# Mutations in an antibody Fv modelled against an Arabidopsis C2 domain

The starting design is an antibody Fv that sits across the strands and adjoining loops of its target, the C2 domain of Multiple C2 domain and transmembrane region protein 6 from Arabidopsis thaliana. All structures and binding outcomes described here are computed rather than measured.

Target sequence: MNKLVVEIVDASDLMPKDGQGSASPFVEVEFDEQRQRTQTRFKDLNPQWNEKLVFNVGDLKRLNNKTVDVTVYDDRRDNQPGKFLGRVKIAGAVVPLSESESGVQRYPLDK

Starting design: VH: QITLKESGPTLVKPTQTLTLTCTFSGFSLDIDYDNVSWIRQPPGKALEWLALIKSSDKKHNNPSLKSRLTVTKDTSKNQVVLTMTNMDPVDTATYYCARTDKSGSLDYWGQGTLVTVSS VL: DIQMTQSPSSLSTSVGDRVTITCRASQGVLNSLAWYQQKPGKAPKLLIYEASNLESGVASRFSGSGSGTDFTFTISSLQPEDVATYFCQQGQYYPFTFGQGTKLEIK

Predicted complex (target, then binder):
């Protein structure tokens, strides 16, 4: 069984979106009709999660045609705007195929 | 106050295409980055999730119906549109639209619209 | 697709009783599990999100627990207005899937 492991380490300098000078961020990752998320970090604009999200990969060749969609959200259940904090899309074709070739990469959040 | 409402035909003949519109208020796909799902429930049966469209325009369709389903949005009108081709009597159901939160829950639902497929 | 199996399929009990409904997922869904109440002719109403969190405006007699594959929904003291069908739903994998429902009645 092939697995894709996405480790969500941290983020920094997130925009305060909760109207009180902060945000409570979590990260959603979508891959191949699968979604997972980190736990929420309460009122923290420089959160550390250090979480591994594990996804099923049926065939490694399928990875090349897929994306890993990473989105940072503010964890609010109110109806106020600003729940979106940023996103990154990572092409499956650039994903390392072995753990020894993997490494920590920092991405600027879009939008 | 968040509301959603389904609109469209209530009677459709077999083989025709169903188009349903979800009109919502109290939130915005562009501003709030929320998601909208379509769900159906045949009379007396379980709920079946059909599709979701995200604020990013990313879409997920139930693979059992994937070739028949199209979901689009018009964020300026606060509308999401479901199109379902080649309708059959087994597709008779109440159709709902609902807001989908980031936990995958459906926190606000429309009242639903019964669509009957018969000749 | 993730199958959601609810138990029991129906339940008849008395006002004031503790009600327990279980939901089992065919594979792990972490805590991406919601519970809904549906009364005849009405849309479902979200009661519990993320397995254990009470939705705003929902009575405190409703609760949920569990993670992974095994989840429990509880009404601590059944009230007459709780007569309904209850559903679980997973949101971890697309397509989202629902349990078949548990019809709750008062005897």
């Amino acid at each position: 069984m092939n697995k894709l492991v996405v480790e969500i380490v941290d983020a920094s300098d997130l925009m305060p979106k909760d109207g009180q000078g902060s945000a409570s961020p979590f990260v959603e990752v979508e891959f191949d009709e699968q979604r997972q998320r980190t736990q929420t970090r309460f009122k923290d604009l420089n959160p550390q999660w250090n979480e591994k999200l594990v996804f099923n990969v049926g065939d490694l060749k399928r990875l090349n045609n897929k994306t890993v969609d990473v989105t940072v959200y503010d964890d609010r259940r109110d109806n106020q705007p600003g729940k979106f904090l940023g996103r990154v899309k990572i092409a499956g074709a650039v994903v390392p195929l072995s753990e020894s070739e993997s490494g920590v990469q920092r991405y600027p959040l879009d939008k | 106050q968040i509301t959603l409402k389904e609109s469209g035909p209530t009677l459709v003949k077999p083989t025709q295409t169903l188009t349903l519109t979800c009109t919502f208020s109290g939130f915005s796909l562009d501003i709030d980055y929320d998601n909208v799902s379509w769900i159906r429930q045949p009379p007396g049966k379980a709920l079946e999730w059909l599709a979701l469209i995200k604020s990013s325009d990313k879409k997920h369709n139930n693979p059992s119906l994937k070739s028949r389903l199209t979901v689009t949005k018009d964020t300026s009108k606060n509308q999401v549109v479901l199109t379902m081709t080649n309708m059959d009597p087994v597709d008779t159901a109440t159709y709902y639209c609902a807001r989908t939160d980031k936990s995958g829950s459906l926190d606000y639902w429309g009242q639903g619209t019964l669509v009957t497929v018969s000749s | 697709d993730i199958q959601m199996t609810q138990s029991p399929s129906s339940l008849s009990t008395s006002v004031g009783d503790r009600v327990t409904i279980t939901c089992r997922a065919s594979q792990g869904v972490l805590n991406s599990l919601a519970w809904y109440q549906q009364k005849p002719g009405k849309a479902p109403k979200l009661l519990i999100y993320e397995a254990s969190n009470l939705e705003s405006g929902v009575a405190s007699r409703f609760s949920g627990s569990g993670s992974g594959t095994d989840f429990t929904f509880t009404i601590s003291s059944l009230q007459p207005e709780d007569v309904a069908t209850y559903f679980c739903q997973q949101g971890q994998y697309y397509p989202f899937t629902f349990g078949q429902g548990t019809k709750l009645e008062i005897k």

Numbering is sequential along each chain and follows no antibody scheme. Heavy-chain K54, K58 and H60, with light-chain Y94, meet an acidic patch formed by target E28, E30, E33 and D69. CDR-L3 and CDR-H3 converge on target R35, and light-chain E50 pairs with target R37. CDR-H1 and CDR-H3 also reach the target loop running from D75 to F84.

## Variant 1: heavy-chain D32→P / light-chain Y94→I

This pair is predicted to impair binding severely. In the parent, light-chain Y94 of CDR-L3 hydrogen-bonds to target E30, rests against E30, E33 and R35, and pairs backbones with E33. Heavy-chain D32 of CDR-H1 only grazes target N79 to P81. The variant has no reliable placement, so either the lost tyrosine or a backbone stiffened by proline could be responsible.

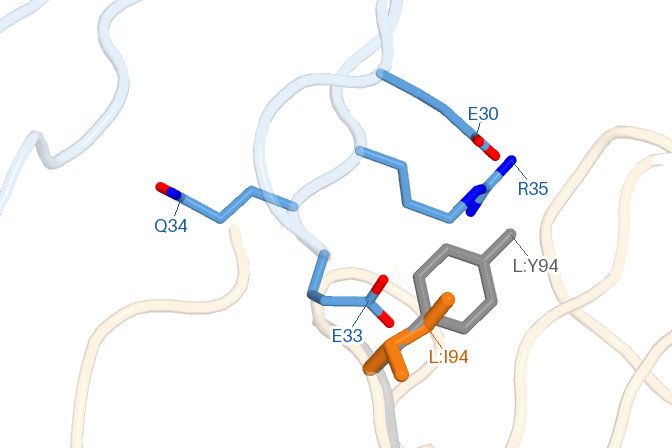
Light-chain Y94→I is overlaid on the parent's pose near target E30, E33, Q34 and R35, with the old side chain gray, the new one orange and target residues blue. Dashes in these pictures mark polar contacts in a single prediction; the discussion ignores those that don't recur across predictions.

## Variant 2: heavy-chain I31→T / light-chain Y94→S

The variant greatly underperforms the parent in silico, and its position on the target is uncertain. Threonine makes heavy-chain position 31, which lies against target P81 in the parent, more polar. Serine keeps a hydroxyl at light-chain position 94 but is probably too short to reach target E30 or cover R35.

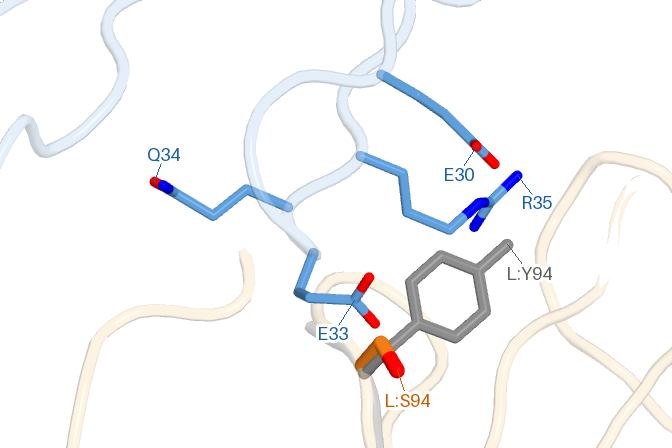
Light-chain Y94→S is overlaid on the parent's pose beside target E30, E33, Q34 and R35.

## Variant 3: heavy-chain D101→R / light-chain Y94→R

Together, the arginines are predicted to weaken binding sharply. Heavy-chain D101 of CDR-H3 forms a salt bridge with target R77, so reversing its charge may introduce repulsion just as the light-chain tyrosine's ring is removed. No dependable complex emerges to separate these effects.

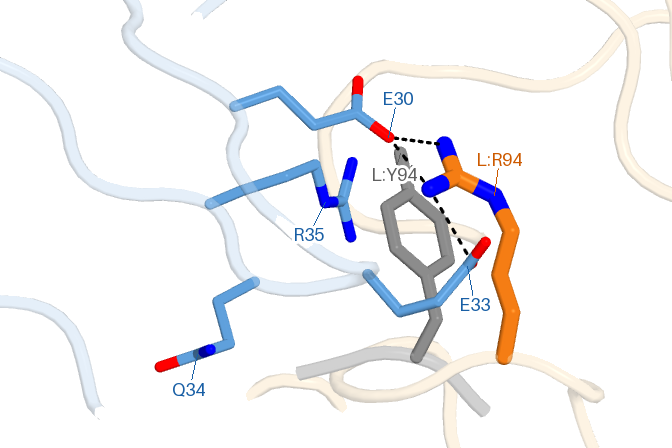
Light-chain Y94→R is shown with target E30, E33, Q34 and R35.

## Variant 4: heavy-chain H60→N / heavy-chain S103→Y

Predicted binding is much weaker, with no well-defined pose. The parent's heavy-chain H60 in CDR-H2 hydrogen-bonds to target E30 and E33, while heavy-chain S103 in CDR-H3 only brushes target R35 and R77. Asparagine may fall short of the glutamates, and tyrosine may crowd the arginines.

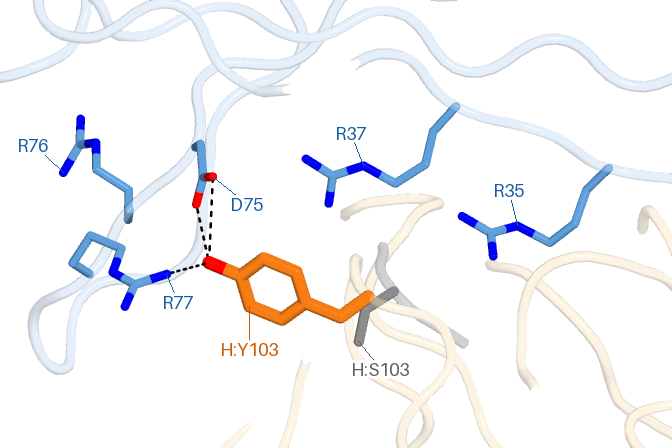
Heavy-chain S103→Y appears among target R35, R37, D75, R76 and R77.

## Variant 5: heavy-chain K102→Y / light-chain Y94→K

These mutations are predicted to impair binding substantially. Heavy-chain K102 of CDR-H3 lies against target F26 and Y73, and its backbone hydrogen-bonds to R35. Tyrosine could suit those aromatic neighbours, which casts suspicion on the loss of light-chain Y94, but the variant cannot be placed well enough to tell.

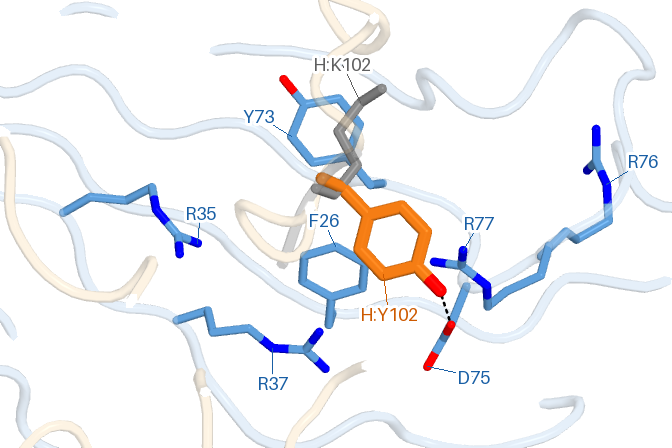
Heavy-chain K102→Y is shown near target F26, R35, R37 and Y73.

## Variant 6: heavy-chain K54→H / heavy-chain G104→Y

In silico, this combination underperforms by a wide margin and lacks a credible pose. Heavy-chain K54 of CDR-H2 forms salt bridges with target E28 and E30, which a shorter, mostly neutral histidine is unlikely to reproduce. Tyrosine also adds bulk where heavy-chain G104 of CDR-H3 just skims target R35.

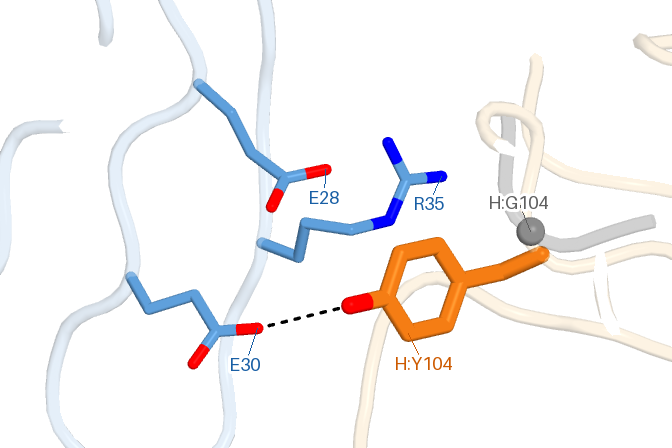
Heavy-chain G104→Y is drawn with target E28, E30 and R35.

## Variant 7: heavy-chain Y33→E / heavy-chain D34→Q

This CDR-H1 pair is predicted to weaken binding greatly. In the parent, heavy-chain Y33 rests on target F84, and heavy-chain D34 has only marginal contact with target K83. Glutamate is plausibly a poor partner for phenylalanine, although the new contacts remain unresolved.

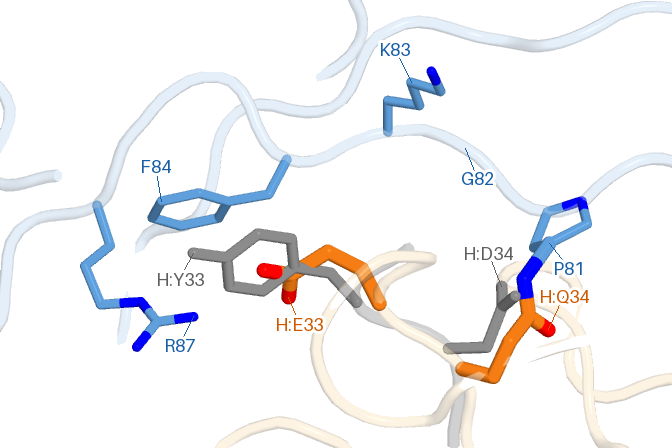
Heavy-chain Y33→E / D34→Q is shown beside target P81 to F84 and R87.

## Variant 8: heavy-chain K58→F / light-chain Q92→V

This pair is predicted to improve binding, and the variant becomes the parent. Heavy-chain position 58 in CDR-H2 trades salt bridges with target E30 and D69 for packing against D69 and K89. Light-chain V92 in CDR-L3 keeps the backbone pairing with target R35 but gives up glutamine's additional bond to that backbone and its contact with Q36.

Elsewhere, heavy-chain I31 gains a backbone hydrogen bond with target F84, heavy-chain Y33 and K102 reach target F26 and R37 respectively, and heavy-chain I2 leaves target N79. The gain may reflect this broader resettling, and neither mutation can be credited alone.

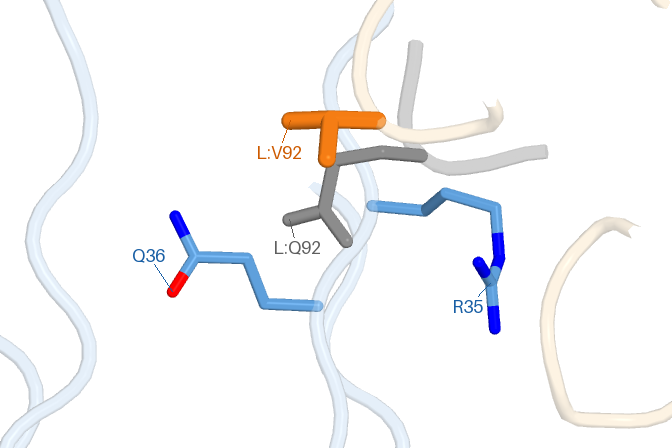
Light-chain Q92→V appears next to target R35 and Q36.

## Variant 9: heavy-chain I31→E / heavy-chain Y33→K

The variant falls far below its parent in silico, with no trustworthy placement. In that parent, heavy-chain I31 pairs backbones with target F84, while heavy-chain Y33 contacts target F26 and Y73 and hydrogen-bonds to the R76 backbone. Burying charged side chains against this partly aromatic surface may be costly.

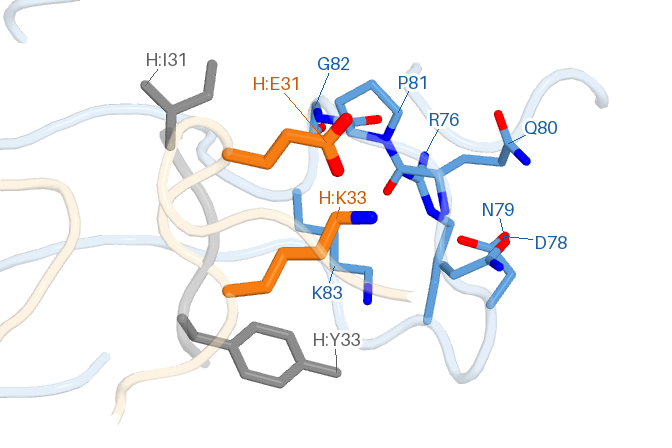
Heavy-chain I31→E / Y33→K is overlaid on the parent's pose near target R76 and D78 to K83.

## Variant 10: heavy-chain F58→K / heavy-chain K102→F

These mutations are predicted to strengthen binding, and both are carried forward. Restored heavy-chain K58 recovers its salt bridges with target E30 and D69. Heavy-chain F102 keeps the contact with target F26 and the backbone bond to R35, while shedding lysine's contact with R37, salt bridge with D75 and like-charge approach to R77. Heavy-chain I31 loses its bond with target F84. Better charge matching overall may outweigh these losses.

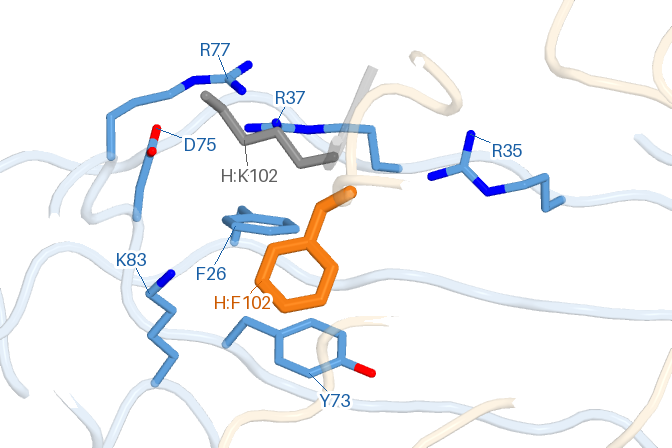
Heavy-chain K102→F is shown among target F26, R35, R37, Y73, D75, R77 and K83.

## Variant 11: heavy-chain K58→H / light-chain V92→Y

A large loss of binding is predicted. Heavy-chain H58 offers a hydrogen bond to target E30 in place of salt bridges with E30 and D69. Light-chain Y92 hydrogen-bonds to target Q36 and lies against Q36 and R37, but the backbone pairing with R35 disappears. The added contacts apparently do not compensate.

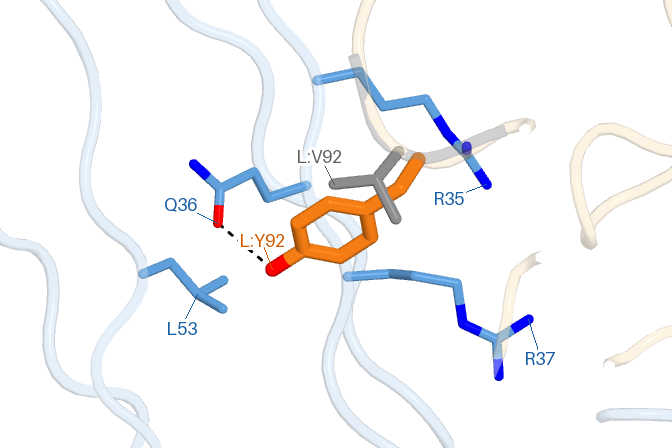
Light-chain V92→Y is shown near target R35, Q36, R37 and L53, with the parent overlaid on the variant's pose.

## Variant 12: heavy-chain G104→E / light-chain Y93→T

This combination underperforms severely in silico and settles into no reliable pose. The parent's light-chain Y93 in CDR-L3 covers target Q34 and hydrogen-bonds to N56, a span threonine probably cannot match. Glutamate at heavy-chain position 104 might pair with nearby target R35, but it needs more room than glycine and adds charge near the acidic patch.

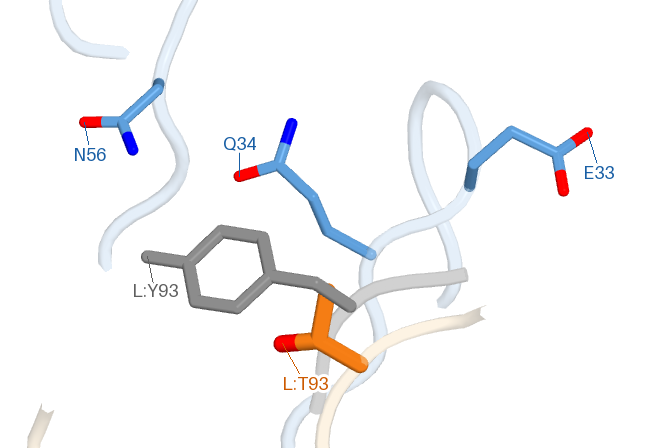
Light-chain Y93→T is drawn with target E33, Q34 and N56.

## Variant 13: heavy-chain F102→V / light-chain Y94→R

The pair is predicted to weaken binding. Heavy-chain V102 retains the contacts with target F26 and R35 and adds Y73. Light-chain R94 forms salt bridges with target E30 and E33 but no longer covers R35. Meanwhile, heavy-chain K54 loses its bridge to target E28, and heavy-chain K58 and H60 lose their bonds to target E30. Arginine may therefore compete for a patch that is already well paired.

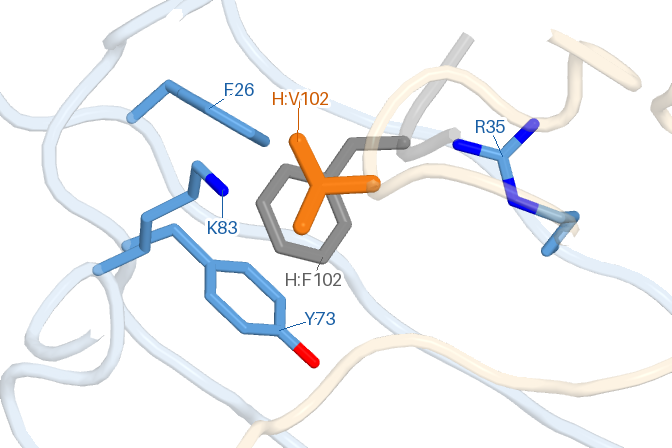
Heavy-chain F102→V appears with target F26, R35, Y73 and K83.

## Variant 14: heavy-chain K58→L / light-chain Y94→N

Modelled binding is greatly impaired, and the new contacts cannot be assigned. Both original residues engage target E30. Leucine cannot form lysine's salt bridges, and asparagine probably lacks the reach and surface to cover target E30, E33 and R35.

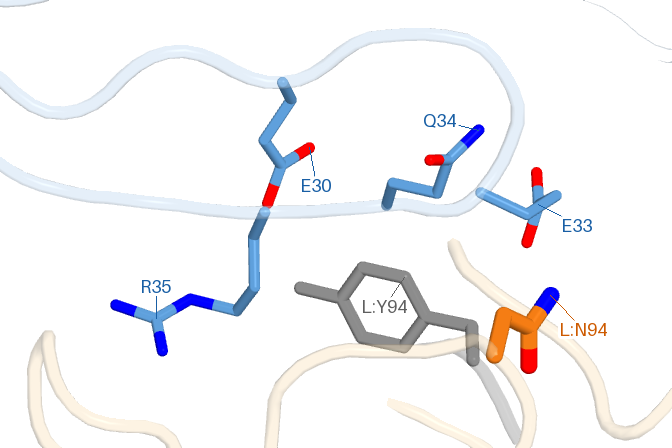
Light-chain Y94→N is overlaid on the parent's pose beside target E30, E33, Q34 and R35.

## Variant 15: heavy-chain Y33→K / heavy-chain G104→Q

The variant markedly underperforms the parent in silico. Heavy-chain K33 stays against target Y73 and gains a salt bridge with E28. Heavy-chain Q104 hydrogen-bonds to target E28 and presses on R35, which glycine scarcely met. Light-chain Y94 and F96 both lose contact with target R35, suggesting that the new polar bonds come at the expense of its aromatic cover.

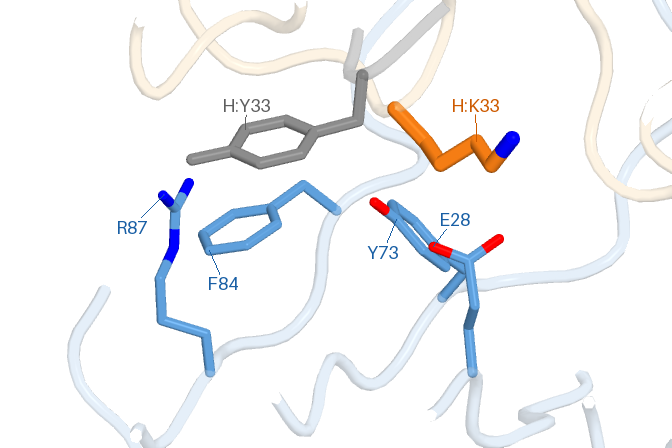
Heavy-chain Y33→K is shown with target E28, Y73, F84 and R87.

## Variant 16: heavy-chain Y33→L / heavy-chain K58→W

These mutations are predicted to impair binding heavily. Heavy-chain L33 keeps tyrosine's contact with target Y73, while heavy-chain W58 replaces salt bridges with packing against target E30, D69 and R87. Lost charge may contribute, but phenylalanine was accommodated here in variant 8, so the contacts do not fully explain the drop.

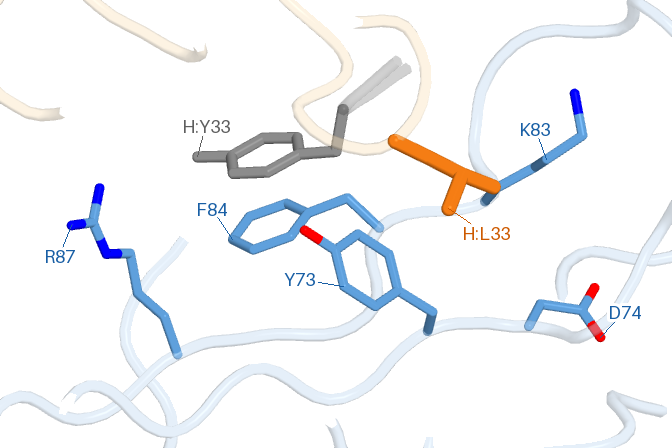
Heavy-chain Y33→L appears near target Y73, D74, K83, F84 and R87.

## Variant 17: heavy-chain H60→G / light-chain Y94→F

Binding is predicted to weaken drastically. Both positions lose their hydrogen bonds with target E30 and E33: heavy-chain G60 makes no lasting contact, and light-chain F94 rests on target Q34 and R35. Light-chain L30, V92 and Y93 also lose contacts along target Q34 to Q36. Gains elsewhere, including a salt bridge from heavy-chain K66 to target E33, seem unable to replace this network.

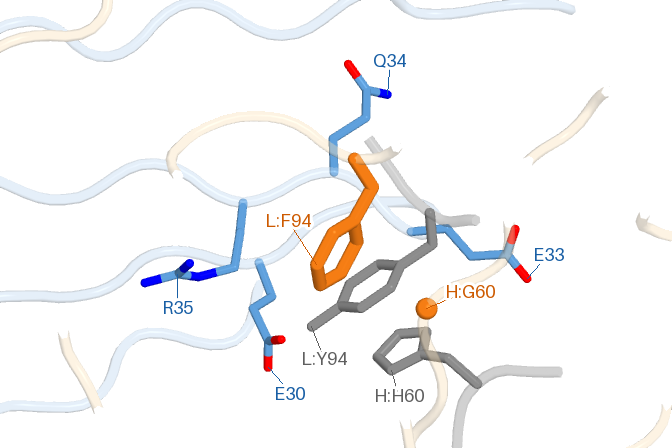
Heavy-chain H60→G / light-chain Y94→F is drawn with target E30, E33, Q34 and R35.

## Variant 18: heavy-chain I31→F / light-chain G91→S

The variant outperforms the parent in silico, and both mutations are kept. Heavy-chain position 31 exchanges packing against target P81 for backbone-to-backbone hydrogen bonds with K83 and F84. Light-chain S91 in CDR-L3 preserves glycine's backbone bond to target R35. Closer seating of CDR-H1 is a plausible explanation, though the mutations are not tested separately.

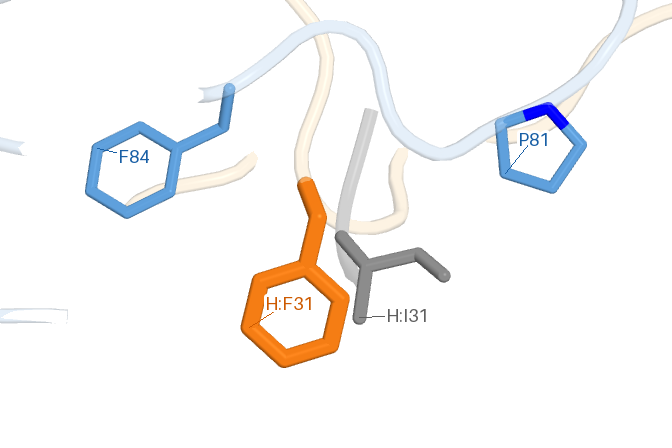
Heavy-chain I31→F is shown beside target P81 and F84.

## Heavy-chain I31→F / K102→F with light-chain G91→S / Q92→V

Variant 18 is the best design overall and far outperforms the starting design in silico, with a confidently predicted interface.

Final design: VH: QITLKESGPTLVKPTQTLTLTCTFSGFSLDFDYDNVSWIRQPPGKALEWLALIKSSDKKHNNPSLKSRLTVTKDTSKNQVVLTMTNMDPVDTATYYCARTDFSGSLDYWGQGTLVTVSS VL: DIQMTQSPSSLSTSVGDRVTITCRASQGVLNSLAWYQQKPGKAPKLLIYEASNLESGVASRFSGSGSGTDFTFTISSLQPEDVATYFCQQSVYYPFTFGQGTKLEIK

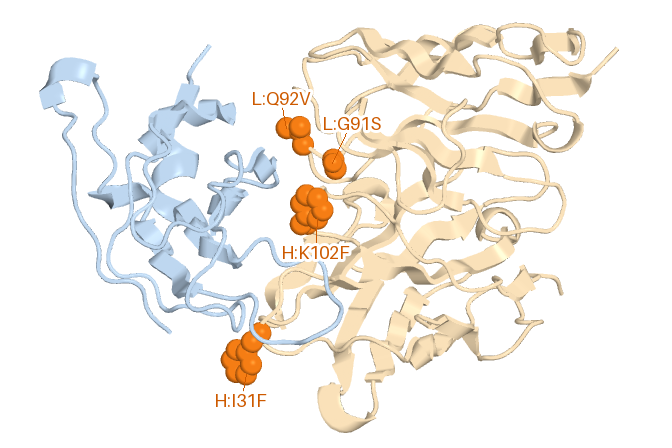
The whole final complex is shown with the target pale blue, the binder pale orange and the side chains that differ from the start as orange spheres.

Because every variant combines mutations, preferences at single positions are inferences. At the target's acidic patch, the predictions favor lysines at heavy-chain positions 54 and 58, together with the hydrogen-bond donors heavy-chain H60 and light-chain Y94. Around target R35, they favor aromatic cover from light-chain Y94 and F96, and backbone hydrogen bonds from light-chain S91 and V92 and heavy-chain F102 and S103. Alongside these, light-chain Y93 spans target Q34 and N56, and light-chain E50 supplies an acid for target R37.

Near the target's D75 to F84 loop, the predictions favor aromatic residues at heavy-chain positions 31, 33 and 102. Heavy-chain F31 pairs with the loop's backbone, heavy-chain Y33 covers target F26, Y73 and K83, and uncharged heavy-chain F102 lies against target R37 and R77. Acidic heavy-chain D32 complements target K83.

The predictions disfavor replacing light-chain Y94 or heavy-chain Y33 or H60, enlarging heavy-chain S103 or G104, and bringing positive charge near target R77. New contacts are not expected to help if they displace the existing bonds to the target's acidic patch or the contacts around target R35.